The target is a WGR domain-containing protein from Cyanophyceae.

Target sequence: MTVKIAYQLDKWLQSKWQRDTRFYTLTLCQNLFGEWTITKTWGSAIYRGFGKSKDLDCPDYQAALLIYYKLQERREKRGYKRVDLCQDIDESLASRHESSS

Starting binder sequence: QEKYNLRDLKKELEEALKKYGSPKTQKEAKSSIRGLKKGHLEIMKKAQQSRSAKARQELERKLQELAKITKSMMMDIIRKLRSQ

Structure prediction before any mutation:
């Protein structure tokens, strides 16, 4: 019997952050098992092939969302600038750019 | 794979790798898992860009297929580890 996993794609979030030559990518999504996870990826954009990555499994969406916002706030306080969108508060598709390339 | 769910299968794979995995086998398993994670991340990127219900249904179909492939791969790795 095949269990169909409910993927709620409209709830998936991502933000990309940069400070000098350092990057940080924060992702809230469901893994292939449907579990809510936070994925953190970080490193140097210049001298490394890839950064490091860590997944955090969360018990539900609300827990993941709380952690996601806390980690976003921490990036701002540490001097990171968001580089995946030009508008910080409105996440609509009214304005998009990748300013860090 | 009549009664395995993906969560239990993930735990079984981790246990088998810890108990039976050689450095070569662990490297191969990690490489395969990394490839599947890359496919998952590409779907996530497209999901952030898509507003069409049709496009999201296609992305969900791709996620279901990737989950099926991941399950099969994990079962194959576990079987090989336990048979060595």
């Amino acid at each position: 019997m095949t269990v169909k996993i409910a993927y709620q794609l409209d709830k998936w979030l991502q933000s990309k952050w940069q400070r000098d030559t350092r990057f940080y990518t924060l992702t809230l999504c469901q893994n292939l098992f449907g579990e809510w996870t936070i994925t953190k990826t970080w490193g140097s954009a210049i001298y490394r092939g890839f950064g490091k990555s860590k997944d955090l499994d969360c018990p539900d969406y609300q827990a993941a969302l709380l952690i996601y916002y806390k980690l976003q706030e921490r990036r701002e306080k540490r001097g990171y600038k968001r580089v995946d969108l030009c508008q910080d508060i409105d996440e609509s598709l009214a304005s998009r750019h990748e300013s860090s390339s | 794979q009549e009664k395995y769910n993906l969560r239990d299968l993930k735990k079984e794979l981790e246990e088998a790798l810890k108990k039976y995995g050689s450095p070569k086998t662990q490297k191969e398993a990690k490489s395969s898992i990394r490839g599947l994670k890359k496919g998952h991340l590409e779907i996530m990127k497209k999901a952030q860009q898509s507003r069409s219900a049709k496009a999201r249904q296609e992305l969900e179909r791709k996620l279901q297929e990737l989950a099926k492939i991941t399950k099969s791969m994990m079962m194959d790795i576990i079987r090989k580890l336990r048979s060595q």

All structures and changes in binding described here come from prediction, and none has been measured.

What does E2→P/K10→Y do to the starting binder? Its loop residue E2 has no lasting contact with the target, while K10, in helix 1, rests on target F33.

Result: The modelled interface improves greatly, and the variant becomes the running best. The binder shifts position, with Y10 on F33, P2 grazing target M1, and binder M74 leaving F33. An aromatic ring may suit F33 better than lysine does, although the proline could also contribute.

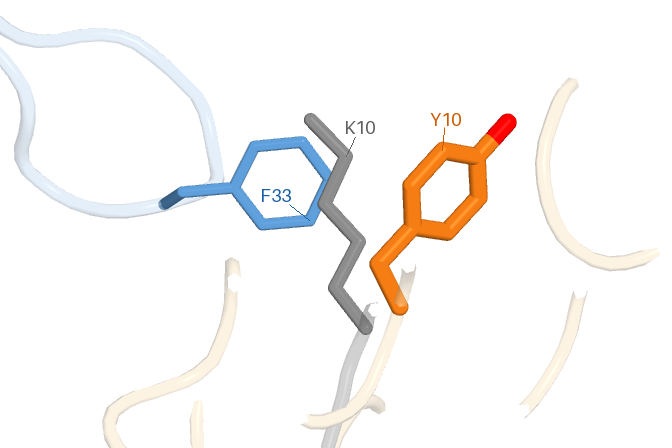
K10→Y beside target F33, with the old binder laid onto the new pose; in close-ups the old side chain is gray, the new one orange and the target's residues blue. Throughout, dashed lines are the polar contacts of just the one model drawn; the text counts only contacts that most of the models share.

How does E60→D/Q64→K/L66→K fare in binder helix 3? E60 brushes target Y7 and L9, Q64 hydrogen-bonds to the target backbone at I5 and leans on Y7, and L66 lies against target L32.

Result: Binding is predicted to be much weaker, and the variant has no reliable placement. A charge next to the nonpolar L32 or disruption of the backbone bond could be responsible.

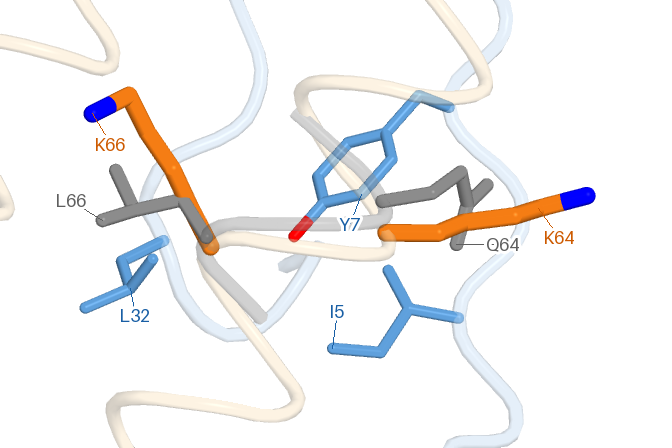
Q64→K and L66→K with target I5, Y7 and L32.

What about L63→I/T70→F in the same helix? Binder L63 sits against target Y7, L9 and W12, whereas T70 hardly reaches target L32.

Result: This pair is predicted to boost binding and is carried forward. I63 keeps Y7 and W12, and F70 covers both L32 and F33. Binder Y4 and K71 also pick up target T2, and Y4 forms a backbone hydrogen bond with target V3. The phenyl ring probably buries nonpolar surface that threonine left open.

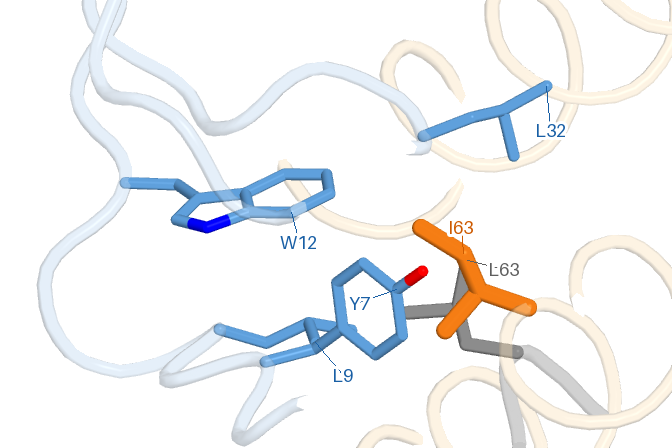
L63→I with target Y7, L9, W12 and L32.

What follows from K37→N/R51→A? Binder K37, in helix 2, only skims target L32, and the loop residue R51 does the same at target E91.

Result: The mutations are predicted to be strongly deleterious, leaving the binding mode uncertain. Such faint contacts do not explain so large an effect.

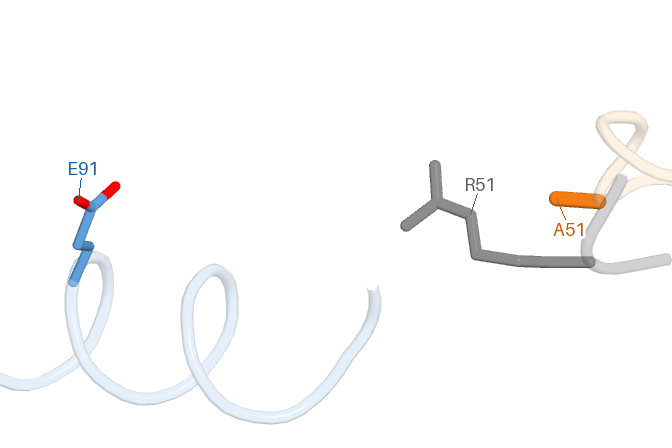
R51→A near target E91.

How does helix 3 respond to R56→S/E60→K? Binder R56 lies against target D10, and E60 against target L9.

Result: The modelled interface deteriorates. S56 just grazes L9, K60 lies on Y7 and L9, and binder Y4 loses its hold on target T2 and V3. Removing a positive side chain from beside the acidic D10 may be part of the cost.

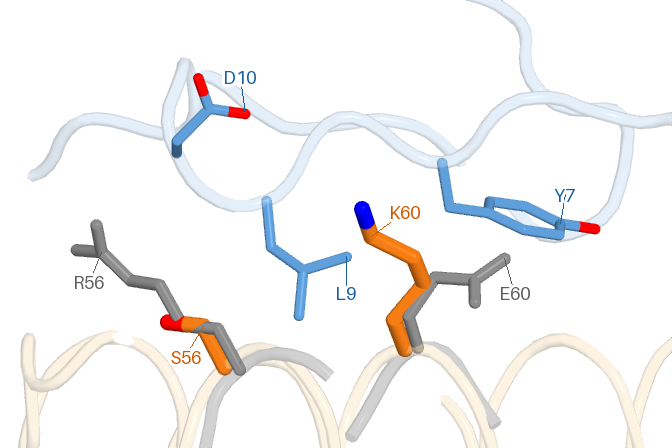
E60→K and R56→S with target Y7, L9 and D10.

What is the effect of Y4→T/R7→I/M44→H? The binder's loop residue Y4 touches target T2 and bonds backbone to backbone with V3. R7, in helix 1, rests on target F33 and forms a salt bridge with E35, while M44, in helix 2, meets the target's strand residues W12, T27 and C29.

Result: The variant is predicted to bind far more weakly, with no dependable pose. Isoleucine cannot form the salt bridge, and histidine may fit poorly where flexible, nonpolar methionine sat.

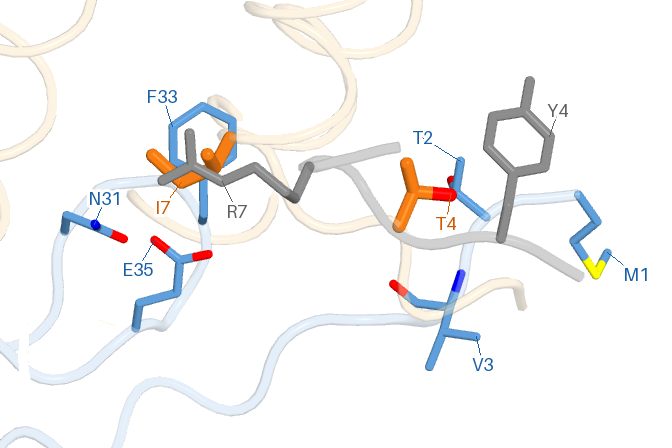
Y4→T and R7→I, laid onto the earlier design's pose, with target M1, T2, V3, N31, F33 and E35.

Where does Y4→F/N5→M/F70→L lead? Binder Y4 holds target T2 and V3, its neighbour N5 brushes T2, and F70 spans target L32 and F33.

Result: Predicted binding falls sharply, and the complex cannot be modelled with confidence. Leucine may be too small to replace the ring at 70, but the loop mutations cannot be ruled out.

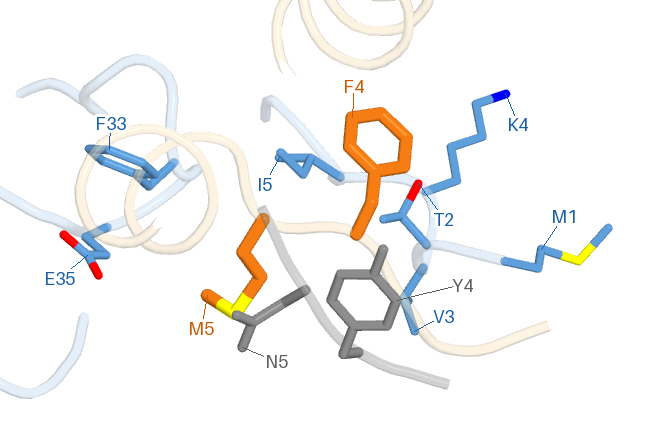
Y4→F and N5→M, laid onto the earlier design's pose, with target M1, T2, V3, K4, I5, F33 and E35.

What does Q48→I/Q64→R/K71→T bring? Binder Q48, in helix 2, touches target L13 and Q14 and hydrogen-bonds to the Q14 backbone. Q64 bonds to the target's I5 backbone and touches Y7, and K71, in helix 3, bonds to target T2.

Result: The modelled interface deteriorates badly. I48 meets Q14 and C29, R64 only skims I5 and Y7, and T71 rests on V3. Binder H40 gains a bond to the target's N31 backbone, but Y4 lets go. None of the new side chains keeps its predecessor's hydrogen bond, which may account for the decline.

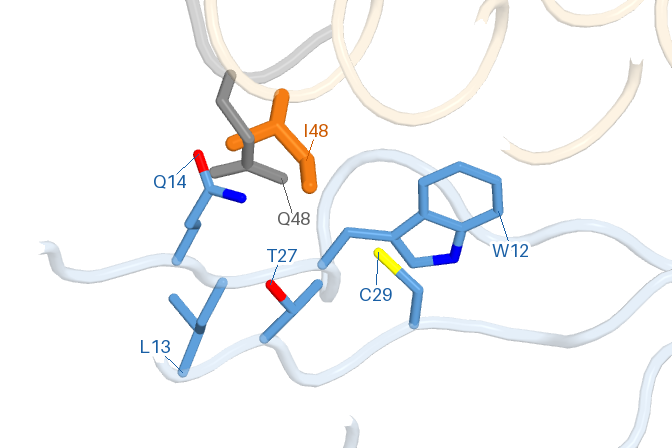
Q48→I with target W12, L13, Q14, T27 and C29.

What happens with I63→L/K71→Q? Binder I63 lies on target Y7 and W12, and K71 touches and hydrogen-bonds to target T2.

Result: The pair is predicted to be neutral, so the running best stands. L63 adds L9, and Q71 bonds to the target backbone at M1 and V3, while binder Y4 loses its contacts. Leucine seems about as good as isoleucine here, which suggests that F70 drove the earlier gain.

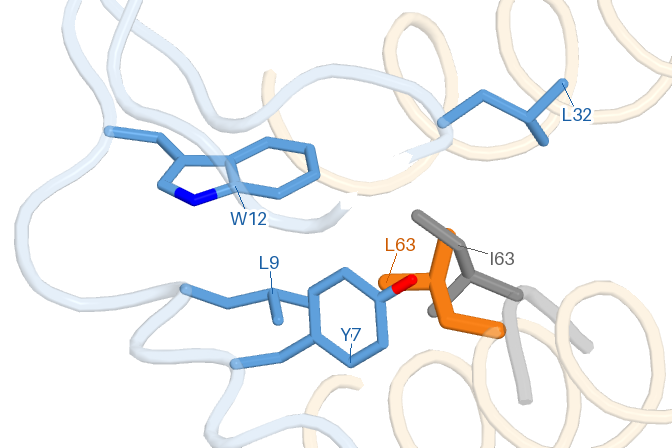
I63→L with target Y7, L9, W12 and L32.

How does the binder take L6→N/F70→L? Its L6, in helix 1, nestles against target I5 and F33, and F70 against target L32 and F33.

Result: The variant is predicted to bind much more weakly and finds no convincing position. With one side chain made polar and the other smaller, F33 probably loses nonpolar cover.

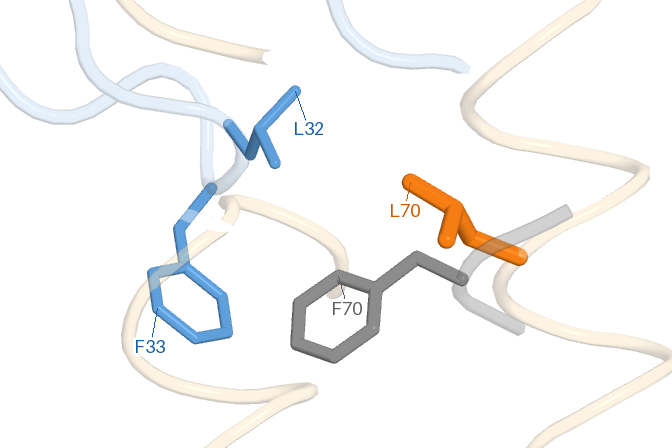
F70→L, laid onto the earlier design's pose, with target L32 and F33.

What comes of M44→Y/Q64→E? Binder M44 fits against target W12, T27 and C29, while Q64 touches target Y7 and bonds to the I5 backbone.

Result: These mutations are predicted to diminish binding severely, and the pose becomes unreliable. Tyrosine may crowd the strand surface, and glutamate lacks the amide group with which glutamine can donate a hydrogen bond.

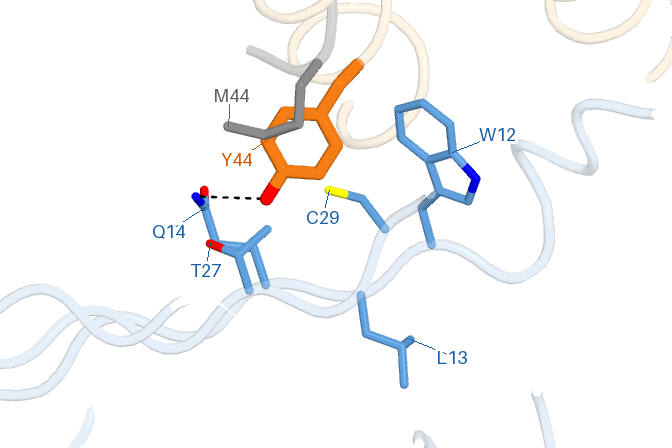
M44→Y with target W12, L13, Q14, T27 and C29.

And R7→Q/Q48→R? Binder R7 lies on target F33 and pairs with E35, and Q48 contacts target L13 and Q14, including the Q14 backbone.

Result: The prediction is for much weaker binding, without a trustworthy model of the complex. Glutamine removes the charge facing E35, and arginine may be awkward beside the nonpolar L13.

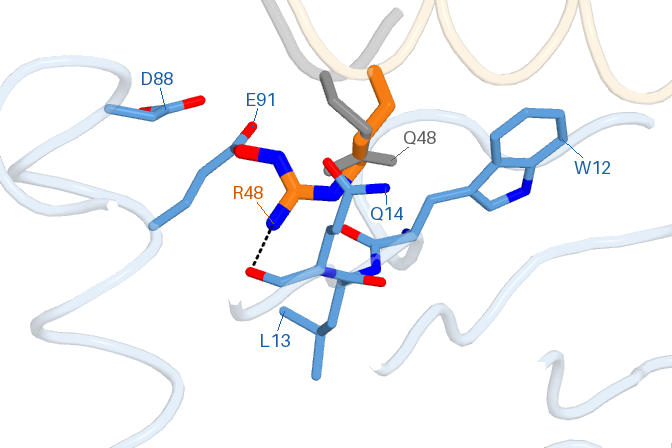
Q48→R with target W12, L13, Q14, D88 and E91.

What does Q48→L/E60→Q/K68→Q change? Binder Q48 touches target L13 and Q14 and bonds to the latter's backbone. In helix 3, E60 rests on target L9, and K68 has no stable partner.

Result: The variant is predicted to bind more tightly and takes over as the running best. L48 gives up the hydrogen bond but reaches W12 as well as L13 and Q14. Q60 bonds to the target backbone at Y7, and Q68 at M1 and V3. Binder K71 moves its bond from T2 to the M1 backbone, while Y4 disengages. Extra nonpolar packing and amides along exposed backbone could both help, and their shares cannot be separated.

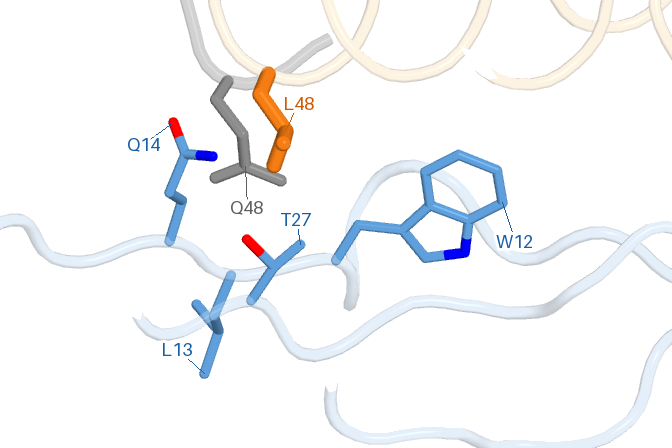
Q48→L with target W12, L13, Q14 and T27.

How does R7→N/L48→Q compare? Binder R7 touches target F33 and forms the salt bridge to E35, while L48 covers target W12, L13 and Q14.

Result: The combination is predicted to be deleterious. N7 keeps F33 but not the salt bridge, Q48 retains only Q14, and binder A47 comes off W12. Both the lost charge pair and the thinner packing are plausible causes.

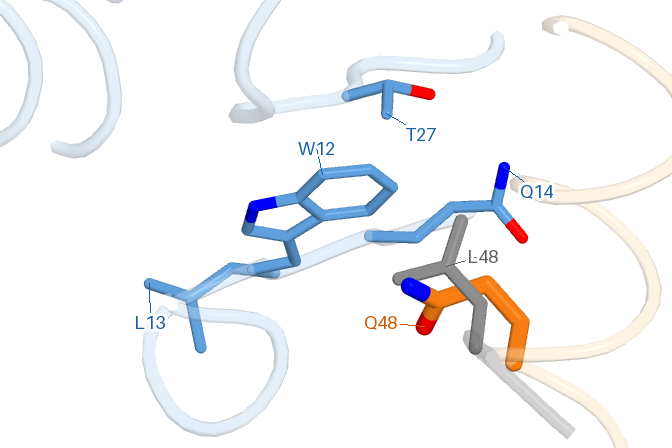
L48→Q with target W12, L13, Q14 and T27.

What is the outcome of Y10→V/A67→N? Binder Y10 lies on target F33, and A67, in helix 3, tucks against target V3 and Y7.

Result: The modelled interface deteriorates markedly. V10 makes no lasting contact, and although N67 bonds to the target's L32 backbone, binder Q68 loses its backbone bonds and L6 leaves target I5. Valine is probably too short to reach F33, and asparagine may push the helix out of a close fit.

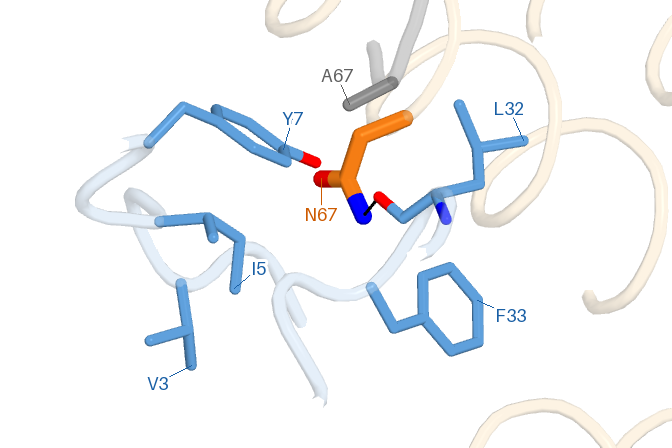
A67→N with target V3, I5, Y7, L32 and F33.

What does P2→W/I63→V do? Binder P2 grazes target K4, and I63 sits on target Y7 and W12.

Result: Binding is predicted to weaken. W2 finds no stable partner, and V63 keeps Y7 but loses W12. Valine appears too short to bridge the two rings as leucine and isoleucine do.

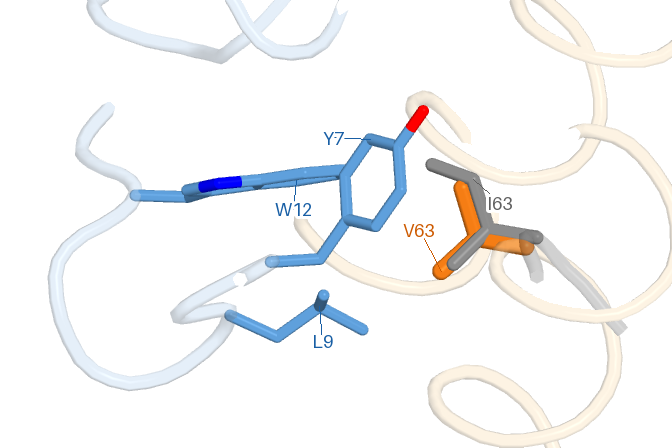
I63→V with target Y7, L9 and W12.

How does A67→G/K71→L turn out? Binder A67 touches target V3 and Y7, while K71 rests on V3 and bonds to the target's M1 backbone.

Result: Predicted binding is about the same, and the running best is kept. G67 only brushes I5 and Y7, L71 lies on V3 and I5, and several other contacts rearrange. Leucine's nonpolar packing may offset the lost methyl group and hydrogen bonding.

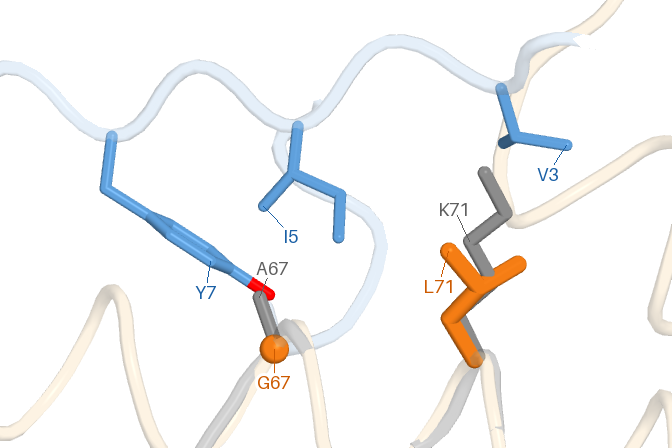
K71→L and A67→G with target V3, I5 and Y7, the old binder laid onto the new pose.

What about Q60→Y/Q68→D? Binder Q60 touches target Y7 and bonds to its backbone, and Q68 bonds to the target backbone at M1 and V3.

Result: The pair is predicted to diminish binding greatly. Y60 lies on Y7 and L9, and D68 on T2, but neither keeps those hydrogen bonds. Binder K71 also loses its bond to M1. Packing alone seems a poor substitute for the glutamines' grip on the backbone.

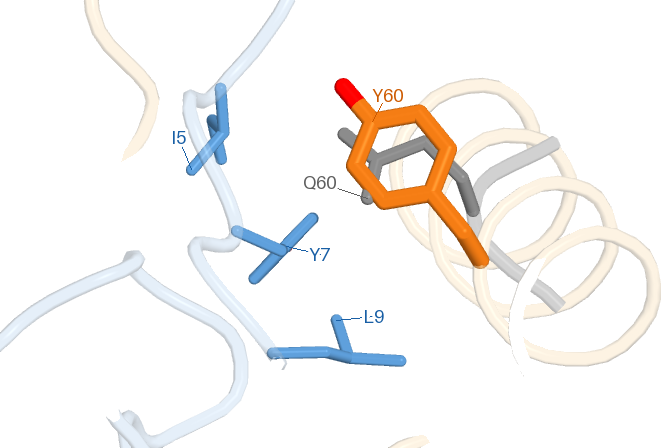
Q60→Y with target I5, Y7 and L9.

What follows from L36→Y/F70→L? Binder L36, in helix 2, hardly touches target L32, while F70 covers both L32 and F33.

Result: The variant is predicted to bind more weakly. Y36 still only skims L32, and L70 keeps L32 but loses F33. Every variant with leucine at 70 fares worse, which points to the ring, although this mutation never appears alone.

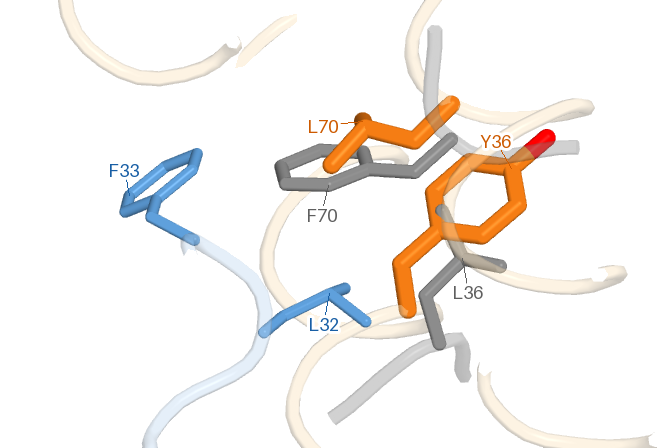
F70→L and L36→Y with target L32 and F33.

The best design overall carries E2→P/K10→Y/Q48→L/E60→Q/L63→I/K68→Q/T70→F. It has a confidently modelled interface and is predicted to bind far more tightly than the starting binder.

Final binder sequence: QPKYNLRDLYKELEEALKKYGSPKTQKEAKSSIRGLKKGHLEIMKKALQSRSAKARQELQRKIQELAQIFKSMMMDIIRKLRSQ

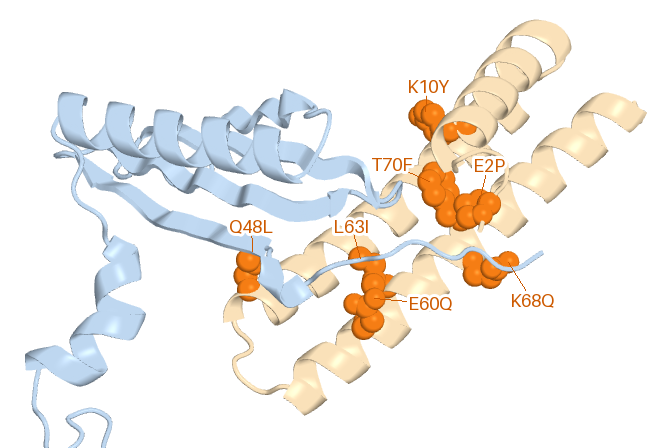
The whole final complex, with the target pale blue, the binder pale orange and side chains that differ from the start as orange spheres.

So what does this target want from a binder? The predictions favor nonpolar cover for the target's L32 and F33 loop, supplied by aromatic rings at binder positions 10 and 70 and leucines at 6 and 66. Beside them, binder R7 pairs with target E35, and H40 bonds to the target's Q30 backbone. Around target W12, they favor methionine at binder position 44, leucine at 48, and isoleucine or leucine at 63. Along the target's stretch from M1 to Y7, they favor glutamines at binder positions 60, 64 and 68 that hydrogen-bond to the backbone, with a small residue at 67. Position 71 appears more tolerant, accepting lysine, glutamine or leucine.

The predictions disfavor shrinking binder residues 10, 63 or 70, removing the charge at 7, putting a ring at 44 or a charge at 64, and making 6, 66 or 67 polar. Because the mutations are always made in groups, each of these preferences is an inference.